# Reading a Designed Interface on a Family 19 Glycoside Hydrolase Domain

The target is a glycoside hydrolase family 19 catalytic domain-containing protein from Alphaproteobacteria; this family is best known for its chitinases. The binder is a minibinder of 86 residues, built from helices.

Target sequence: MVEGIAADFDALAPAAGITTRLRICHFLAQAAHETDRFRTLEEYGGPAYFARYDGRRDLGNTQAGDGARYHGRGIFQLTGRFNYRRFGGLIGIDLEADPDRAMQPAISLSIAFAYWRERKINVAADANDVVAVTKLINGGRNGLAQRTQLLALAKTIWV

Starting binder sequence: RFRFEPDELLRRFRERPGGRTLRDRFIYFAIAIAYGEFRRERGDDEDEEEFEERVRELVEEFLGEEASEERRERITDDVIEHLRAL

This is the structural model for those sequences.
Amino acid sequence: MVEGIAADFDALAPAAGITTRLRICHFLAQAAHETDRFRTLEEYGGPAYFARYDGRRDLGNTQAGDGARYHGRGIFQLTGRFNYRRFGGLIGIDLEADPDRAMQPAISLSIAFAYWRERKINVAADANDVVAVTKLINGGRNGLAQRTQLLALAKTIWV
Amino acid sequence: RFRFEPDELLRRFRERPGGRTLRDRFIYFAIAIAYGEFRRERGDDEDEEEFEERVRELVEEFLGEEASEERRERITDDVIEHLRAL
């Protein structure tokens, strides 16, 4: 998994403007946190757990089984039928029809970079503002201490 | 537009001292995270042999059996060097 992500990063990151040390380090800190330190591209759980997403109109999960079908996948945990449709459109892949493709390393990166660009996360990364970057990815401060530690570590490797 | 072309910036990043690629630096990052967690959980100092053995175990975990022996050895040596510098 991590080796596949690493192999495609050089080709894909420039389109999102992730081209400076600071932007790269902030991206990697968030990616490491969101993938459980590069161990998974799939939300933990099974169909019974994913049923908590059933009926979520804000996610577009209005068909039976949509919660399990469109559970979290990829570096930034793409979740919900509407998001699979929208980001599929942005990257030119029909993710709504084939949601498991969001776990392929190159596709996961493309989705993550589309999200990063859409939310203009580079602005917060340039300010070295890990709190702002975290809020843009997580919607809050979940795991902020770990994300901060991961950022510091990344800065020792990307000098 | 950035002051450097994106490809030029990535090229400079790849050519930093030590010859490490971006691909290898991702692997270093993942291993360094796992090693740091291991050390915090144990709370013990390791001797040199235990440290090197643990790094080899993590390299095997993250690269898997399909990586060549040459790649595993190179990554192991580079990670050991990097972690000692921290």
């Amino acid at each position: 998994m991590v080796e596949g992500i690493a192999a495609d990063f050089d080709a894909l990151a420039p389109a999102a403007g992730i081209t400076t040390r600071l932007r790269i380090c902030h991206f990697l800190a968030q990616a490491a946190h969101e993938t459980d330190r590069f161990r998974t591209l799939e939300e933990y759980g099974g169909p019974a757990y994913f049923a908590r997403y059933d009926g979520r109109r804000d996610l577009g999960n209005t068909q039976a089984g949509d919660g399990a079908r469109y559970h979290g996948r990829g570096i930034f945990q793409l979740t919900g039928r509407f998001n699979y449709r929208r980001f599929g459109g942005l990257i030119g892949i029909d993710l709504e029809a084939d949601p498991d493709r969001a776990m392929q390393p190159a596709i996961s990166l493309s989705i993550a970079f589309a999200y990063w660009r859409e939310r203009k996360i580079n602005v917060a990364a340039d300010a070295n503002d890990v709190v702002a970057v975290t809020k843009l990815i997580n919607g809050g401060r979940n795991g902020l201490a770990q994300r901060t530690q991961l950022l510091a570590l990344a800065k020792t490797i990307w000098v | 537009r950035f002051r450097f072309e994106p490809d030029e910036l990535l090229r400079r990043f790849r050519e930093r001292p030590g010859g490490r690629t971006l691909r290898d630096r991702f692997i270093y990052f993942a291993i360094a995270i796992a090693y740091g967690e291991f050390r915090r959980e144990r709370g013990d100092d390791e001797d040199e042999e235990e440290f090197e053995e643990r790094v080899r175990e993590l390299v095997e975990e993250f690269l898997g059996e399909e990586a060549s022996e040459e790649r595993r050895e190179r990554i192991t040596d580079d990670v050991i060097e990097h972690l000692r510098a921290l």

The site on the target is formed mainly by helices. One stretch near the start of the chain, from Val2 to Asp10, offers small and greasy side chains flanked by two acids, Glu3 and Asp10. Leu28 and Ala32 come from a second helical stretch, and Leu150, Leu153, Ala154 and Ile157 from a third, close to the end of the chain. Loops at the rim supply Arg37, Phe38, Trp158 and Val159. The site is thus a nonpolar floor with charged and polar edges.

The binder meets it chiefly with its second helix. In the starting design, binder Phe29 reaches deepest into the nonpolar floor, binder Phe26 lies beside it against the first target helix, and binder Arg23 and Glu37 form salt bridges with target Glu3 and Arg37.

Every structure and every outcome below is computed; none has been measured. Each variant is compared with the reference, the best-ranked design up to that point, and a variant that ranks higher becomes the new reference.

## 1. L22N

The variant carries one substitution, L22N, on helix 2 of the binder. The modelled interface improves greatly, and Asn22 is carried forward.

In the starting design, binder Leu22 lies against Phe9, Asp10 and Trp158 of the target. Asn22 keeps its contact with target Asp10 and adds hydrogen bonds to Asp10 and Trp158. Elsewhere, binder Glu37 gains a salt bridge with target Arg39. A likely reason for the gain is polarity: an amide can satisfy a charged neighbor such as Asp10, which leucine cannot.

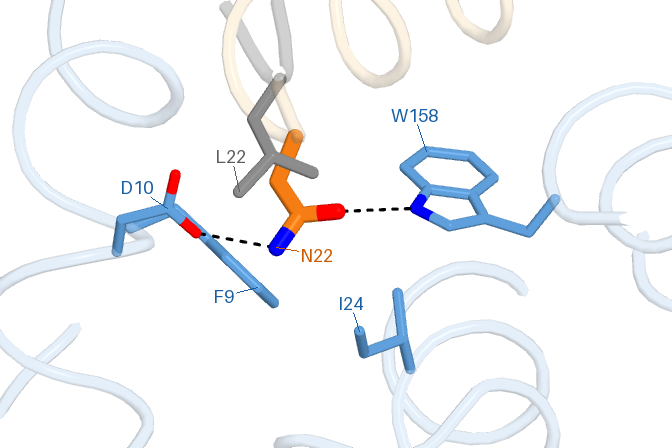
L22N in close-up, with the old side chain in gray, the new one in orange, and target residues Phe9, Asp10, Ile24 and Trp158 in blue. Throughout, dashed lines are the polar contacts of just the one model drawn; the discussion ignores those that don't recur across predictions.

## 2. I27V, A32I and F62K

This variant combines I27V and A32I on helix 2 with F62K on helix 3. The calculation favors it over the reference, and all three substitutions are carried forward.

Binder Ile27 sits against Val2, Glu3 and Ala6 of the target; the shorter Val27 only grazes them. At position 32 the change runs the other way: Ala32 touches target Leu153, while the larger Ile32 reaches both Leu153 and Ile157. Binder Phe62 covers target Val2, whereas Lys62 makes only light contact with Val2, Glu3 and Phe38. The added nonpolar contact at position 32 probably helps, but the three changes arrive together and the gain cannot be assigned to any one of them.

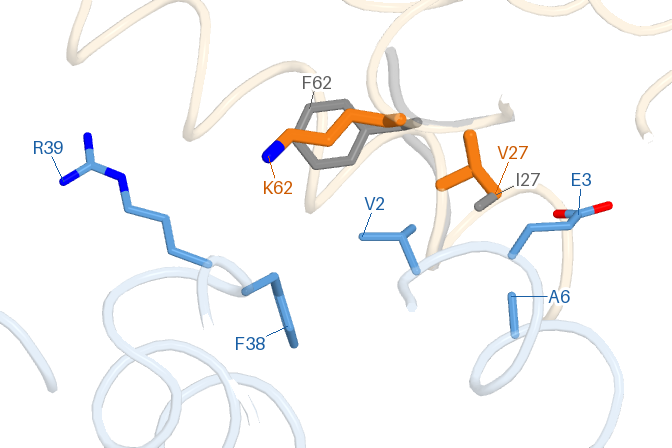
I27V and F62K in close-up, with target residues Val2, Glu3, Ala6, Phe38 and Arg39.

## 3. F2R, R25Q and H82F

Here F2R lies in a loop near the start of the binder, R25Q on helix 2 and H82F on helix 4. The modelled interface improves, and the reference now takes in these three substitutions as well.

Residue 2 has no lasting contact with the target in either form. Binder Arg25 touches target Ile157 and Trp158 and hydrogen-bonds to the backbone of Ile157; Gln25 stays against Trp158 and bonds instead to the backbone of Val159. Binder His82 hydrogen-bonds to target Thr156 and leans on Thr156 and Ile157, while Phe82 gives up that bond and extends its contact to Leu153. In addition, binder Arg14 now bonds to the backbone of target Thr156, although it also sits near the like-charged Arg21. A nonpolar ring plausibly suits the Leu153 and Ile157 surface, but this variant does not isolate the effect.

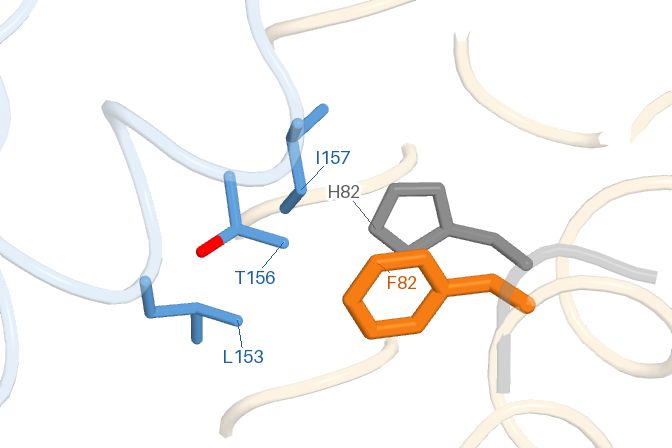
H82F in close-up, with target residues Leu153, Thr156 and Ile157.

## 4. N22L, Q25I and E37W

All three substitutions, N22L, Q25I and E37W, fall on helix 2. The calculation strongly disfavors the variant, so the reference is unchanged.

Leu22 gains contact with target Ile24 but loses the hydrogen bonds that Asn22 makes to Asp10 and Trp158. Ile25 covers target Ile157 and Trp158 yet no longer bonds to the backbone of Val159. Trp37 still lies over target Arg37, without the salt bridge that Glu37 provides. Each change exchanges a polar interaction for nonpolar surface, which may be the common fault at this edge of the site; how much each contributes is unresolved.

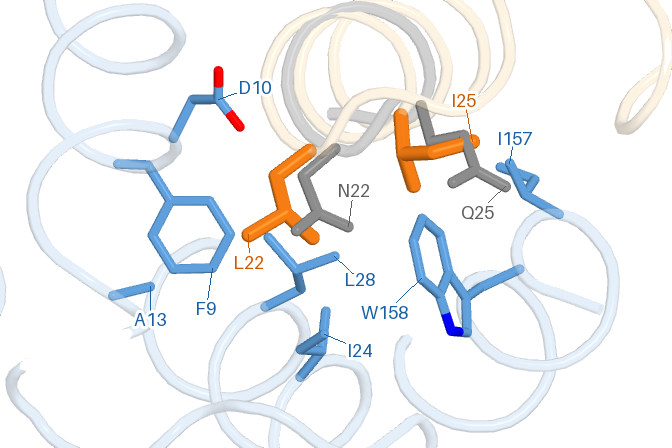
N22L and Q25I in close-up, with target residues Phe9, Asp10, Ala13, Ile24, Leu28, Ile157 and Trp158.

## 5. F26K, K62R and E66D

The substitutions are F26K on helix 2, K62R on helix 3 and E66D in the loop that follows. The modelled interface deteriorates sharply, and the reference stands.

In the reference, binder Phe26 fills a nonpolar area made by Val2, Ile5, Ala6, Leu28 and Phe38 of the target. Lys26 keeps only Ala6 from that group, turning toward Phe9 and Trp158 and forming a salt bridge with Asp10. Arg62 gains a hydrogen bond to the backbone of target Arg37 but comes near the like-charged Arg39, and Asp66 rests against target Glu3, another acid. The loss of nonpolar contact at position 26 is a reasonable suspect, though not an isolated one.

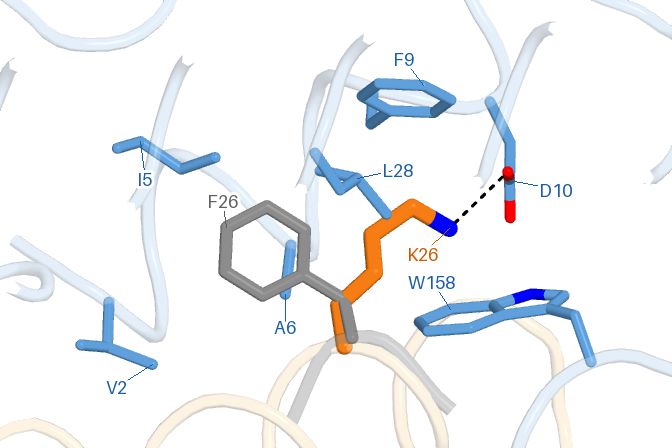
F26K in close-up, with target residues Val2, Ile5, Ala6, Phe9, Asp10, Leu28 and Trp158.

## 6. K62W

A single substitution, K62W, changes helix 3. The calculation finds the variant level with the reference, which is therefore retained.

Binder Lys62 only brushes target Val2 and Glu3. Trp62 makes fuller contact with Val2, Phe38 and Arg39, yet this added surface brings no predicted benefit. The contacts alone do not say why; they do show that more contact is not automatically a better interface.

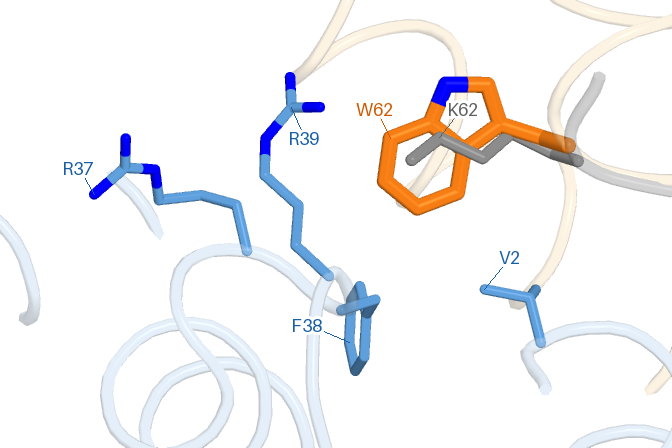
K62W in close-up, with target residues Val2, Arg37, Phe38 and Arg39.

## 7. F82G

F82G is the only substitution, on helix 4. The modelled interface deteriorates, and Phe82 remains in the reference.

Binder Phe82 lies across Leu153, Thr156 and Ile157 of the target. Gly82, having no side chain, leaves all three without a lasting partner. Binder Arg14 also loses its bond to the backbone of target Trp158, while binder Gln25 gains one to the backbone of Ile157. Because nothing else in the sequence changes, the result supports a role for the ring at position 82, most simply through the nonpolar contact it supplies.

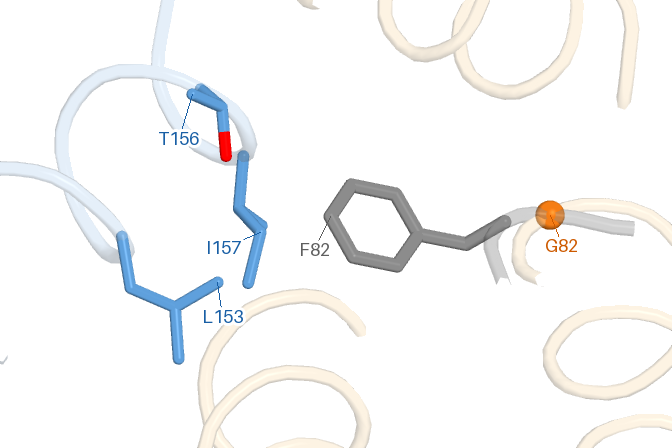
F82G in close-up, with target residues Leu153, Thr156 and Ile157.

## 8. F13V, R23F and Q25L

This variant joins F13V on helix 1 to R23F and Q25L on helix 2. It is strongly disfavored by the calculation and does not replace the reference.

Binder Phe13 is at most a light neighbor of target Ile157, and Val13 does not reach it. Binder Arg23 pairs with target Glu3 while lying over Ala6 and Ala7; Phe23 keeps the contact but cannot keep the salt bridge. Leu25 gains target Ile157 and loses the hydrogen bond to the backbone of Val159. Binder Arg14 lets go of the target backbone too. Losing a positive charge opposite Glu3 would be expected to cost something, but the three effects are not separated.

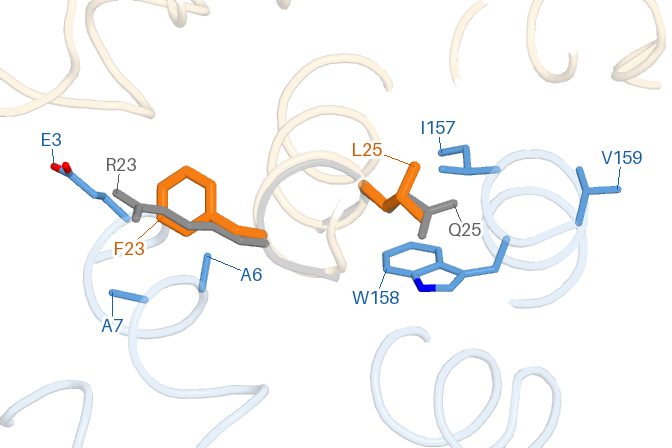
R23F and Q25L in close-up, with target residues Glu3, Ala6, Ala7, Ile157, Trp158 and Val159.

## 9. R14I, F26V and I33W

R14I sits on helix 1, with F26V and I33W on helix 2. Taken together they leave the predicted interface about where it was, and the reference is kept.

Binder Arg14 hydrogen-bonds to the backbone of Lys155, Thr156 and Trp158 of the target, and Ile14 has no steady contact at all. Val26 holds on to target Ala6 and Leu28 but gives up Val2, Ile5 and Phe38. Trp33, in contrast, spreads from Arg37 and Leu150 to Gln149 and Leu153. The larger ring may offset losses at the other two positions, though the contacts cannot confirm such a balance.

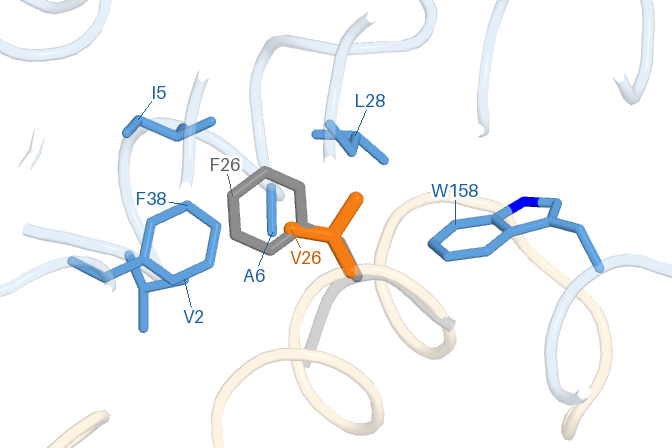
F26V in close-up, with target residues Val2, Ile5, Ala6, Leu28, Phe38 and Trp158.

## 10. F13V, E37F and A67E

The three substitutions are F13V on helix 1, E37F on helix 2 and A67E in a loop. The modelled interface deteriorates, so none is adopted.

Binder Glu37 both touches target Arg37 and forms a salt bridge with it; Phe37 retains only the touch. Glu67 brings a negative charge close to target Glu3, where Ala67 is nearly neutral company. Val13 loses the slight contact of Phe13 with target Ile157. Both charge changes run against the target's own charges, a plausible source of the decline, but the variant does not rank them.

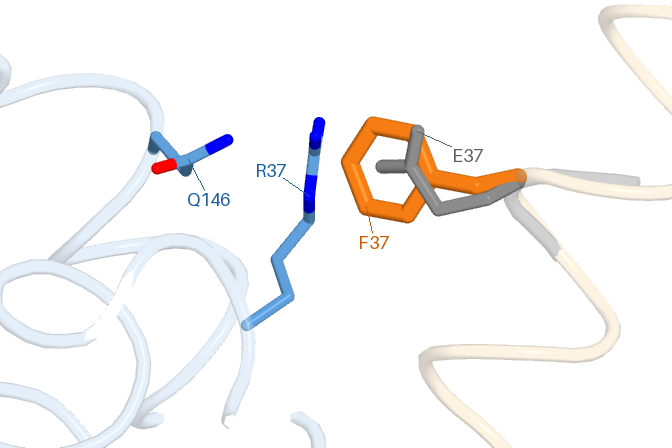
E37F in close-up, with target residues Arg37 and Gln146.

## 11. R23V, Q25F and F29H

R23V, Q25F and F29H all alter helix 2. The calculation disfavors the variant by a wide margin, and the reference holds.

The model does not place this binder reliably, so its new contacts cannot be read. What is at stake is clear from the reference: the salt bridge from binder Arg23 to target Glu3, the bond from Gln25 to the backbone of Val159, and the broad contact of Phe29 with Leu28, Ala32, Phe38, Leu150, Leu153, Ala154 and Ile157. Histidine is more polar than phenylalanine and probably fits such a nonpolar pocket less well, but its share of the loss is unknown.

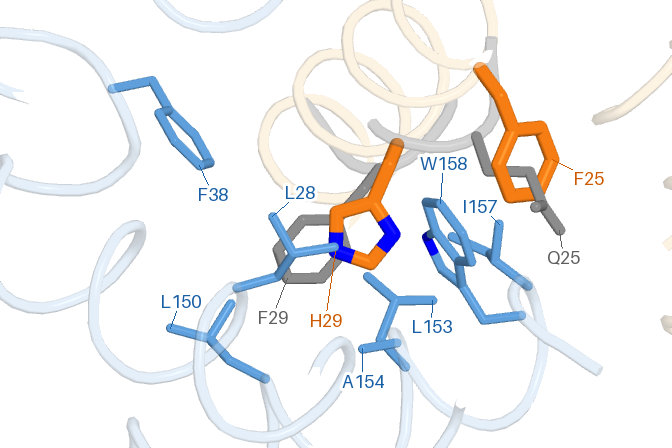
F29H and Q25F in close-up, with target residues Leu28, Phe38, Leu150, Leu153, Ala154, Ile157 and Trp158.

## 12. R23F, F29Q and E66R

This variant combines R23F and F29Q on helix 2 with E66R in a loop. The modelled interface is far worse than the reference, which stays in place.

Once more the predicted placement is too uncertain to interpret new contacts. Phe23 lacks the charge that pairs with target Glu3, and Gln29 puts a polar amide where Phe29 meets an almost wholly nonpolar group of target residues. That mismatch is a fair inference for part of the loss. Glu66 touches the target only lightly in the reference.

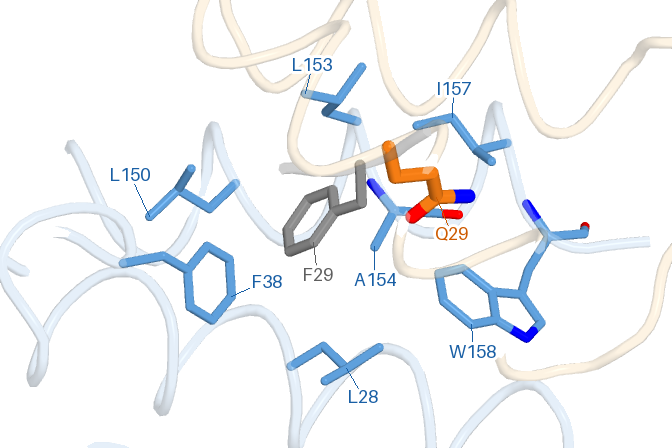
F29Q in close-up, with the variant laid onto the earlier design's pose and target residues Leu28, Phe38, Leu150, Leu153, Ala154, Ile157 and Trp158.

## 13. R14V, L63D and E66K

R14V is on helix 1, L63D on helix 3 and E66K in the loop beyond it. The calculation strongly disfavors this combination, and the reference is unchanged.

Val14 makes no steady contact, so the hydrogen bonds from binder Arg14 to the target backbone disappear. Asp63, like Leu63, comes only lightly near target Glu3, but now with the same charge. Binder Arg23 loses its salt bridge with Glu3, and Gln25 shifts its bond from the backbone of Val159 to that of Ile157. The lost polar contacts may explain part of the drop; no single substitution can be blamed.

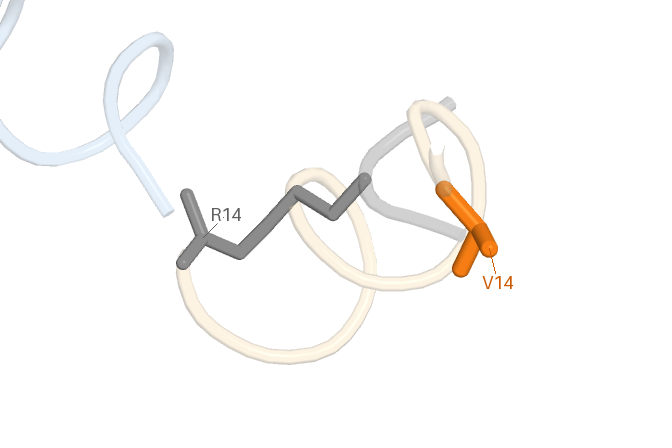
R14V in close-up, with the old binder laid onto the new pose and no target residue close enough to be drawn.

## 14. R16I, F26Y and A67L

The substitutions here are R16I in a loop, F26Y on helix 2 and A67L in another loop. The modelled interface deteriorates greatly, and the reference remains.

Tyr26 keeps an aromatic ring and gains a hydrogen bond to target Asp10. It meets Ala6, Phe9, Leu28 and Trp158, but no longer Val2, Ile5 or Phe38. Ile16 loses a faint contact with target Ile157 and Val159, Leu67 settles against Glu3, and binder Arg14 drops its backbone bonds. The added hydroxyl may favor the polar edge over the nonpolar floor, yet the size of the loss is not explained by position 26 alone.

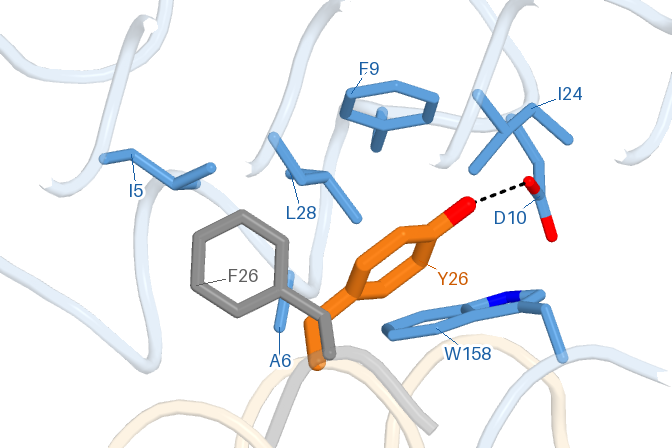
F26Y in close-up, with target residues Ile5, Ala6, Phe9, Asp10, Ile24, Leu28 and Trp158.

## 15. R16V, N22F and L63Y

R16V changes a loop, N22F helix 2 and L63Y helix 3. The variant is strongly disfavored by the calculation, and Asn22 stays in the reference.

Phe22 covers Phe9, Asp10, Ile24 and Trp158 of the target but forms neither of the hydrogen bonds made by Asn22. Tyr63 gains a hydrogen bond to target Glu3, while the backbone bonds from binder Arg14 vanish. A nonpolar ring beside Asp10 leaves that charge without a polar partner, a likely but unisolated cost.

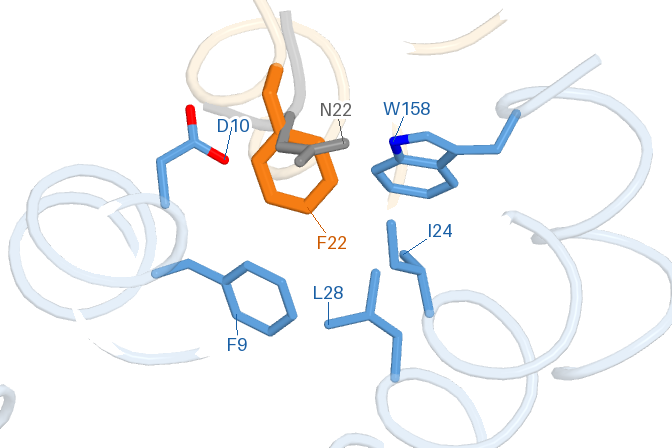
N22F in close-up, with target residues Phe9, Asp10, Ile24, Leu28 and Trp158.

## 16. L10Y, F26Q and I33L

L10Y lies on helix 1, and F26Q and I33L on helix 2. The modelled interface is much worse, leaving the reference as it was.

No dependable placement emerges, so the new side chains cannot be assigned partners. In the reference, binder Leu10 touches target Thr156, Ile33 touches Arg37 and Leu150, and Phe26 covers its nonpolar patch. Gln26 is a polar replacement in that patch, which probably hurts, although the other two changes may matter as well.

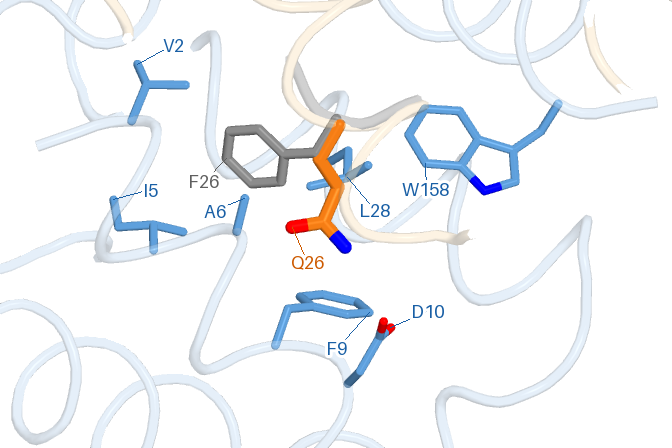
F26Q in close-up, with target residues Val2, Ile5, Ala6, Phe9, Asp10, Leu28 and Trp158.

## 17. Q25F

Q25F stands alone, on helix 2. The calculation disfavors it, and Gln25 is kept.

Phe25 gains contact with target Ile157 and stays against Trp158, but the hydrogen bond from Gln25 to the backbone of Val159 is gone. Binder Leu10 and Arg20 also lose their contacts with Thr156 and Val159. The extra nonpolar surface apparently does not repay the lost polar contact at this rim.

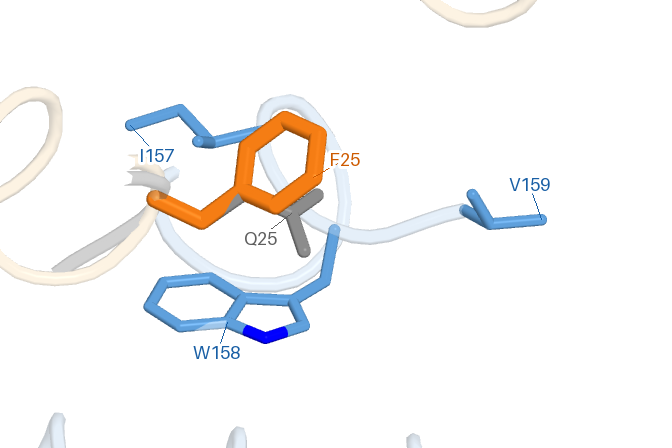
Q25F in close-up, with target residues Ile157, Trp158 and Val159.

## 18. E37D

The one substitution, E37D, is on helix 2. The predicted interface is essentially unchanged, and the reference keeps Glu37.

Asp37 still touches target Arg37 and forms salt bridges with both Arg37 and Arg39, whereas Glu37 pairs with Arg37 alone. The negative charge survives the shortening of the side chain, which fits the flat result.

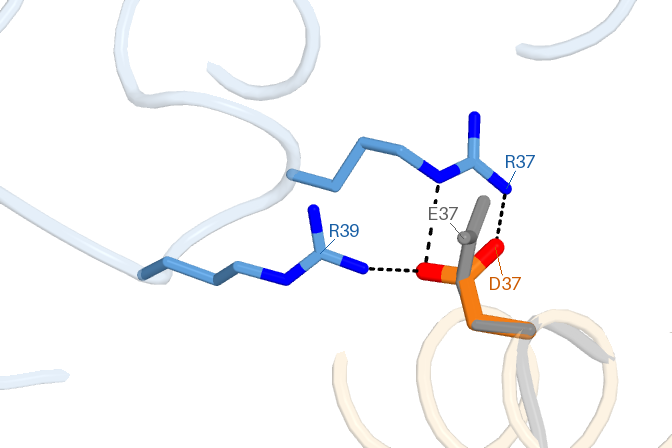
E37D in close-up, with target residues Arg37 and Arg39.

## The overall best design

The best-ranked design is the reference reached with the third variant. It carries F2R, L22N, R25Q, I27V, A32I, F62K and H82F, and its modelled interface is far better than that of the starting design.

Final binder sequence: RRRFEPDELLRRFRERPGGRTNRDQFVYFAIIIAYGEFRRERGDDEDEEEFEERVRELVEEKLGEEASEERRERITDDVIEFLRAL

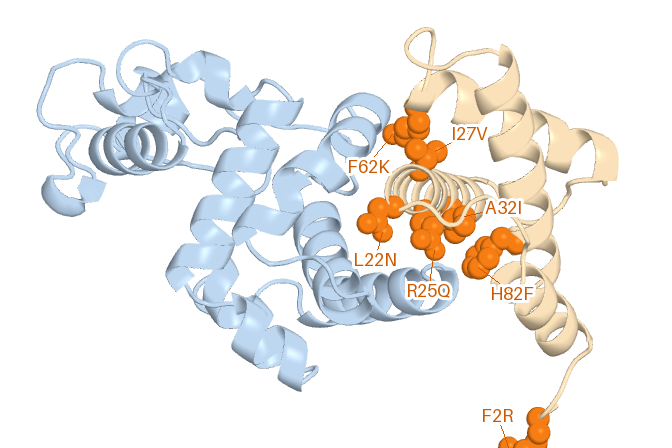
The whole final complex, with the target in pale blue, the binder in pale orange, and the side chains that differ from the start as orange spheres.

## What this target wants from a binder

The predictions favor a nonpolar center with a polar, charge-matched rim. At the center, binder Phe29 meets the most target residues, and both variants that replace it with a polar side chain fall far behind, though always with other changes present. Phe82 has firmer support, since its removal alone weakens the modelled interface. Phe26 is less settled: lysine, tyrosine and glutamine all appear in strongly disfavored combinations, but valine appears in one that holds level.

At the rim, position 22 favors asparagine, which can hydrogen-bond to target Asp10 and Trp158. Replacing leucine with asparagine is a large gain by itself, and the combinations that bring in leucine or phenylalanine do poorly. Position 25 favors glutamine over phenylalanine in a direct comparison, and isoleucine and leucine fare badly in company. Position 37 accepts either acid opposite target Arg37; aromatic replacements occur only in losing combinations. Arg23, facing target Glu3, looks worth keeping for the same reason of charge, although its replacements are never tested alone. Arg14 remains uncertain, because its loss accompanies one level result and one large decline.

Position 62 is tolerant, with lysine and tryptophan ranking alike. The predictions therefore advise against covering the polar rim with nonpolar side chains, placing polar ones in the center, or setting acids beside Glu3, and against counting added contact as a gain in itself.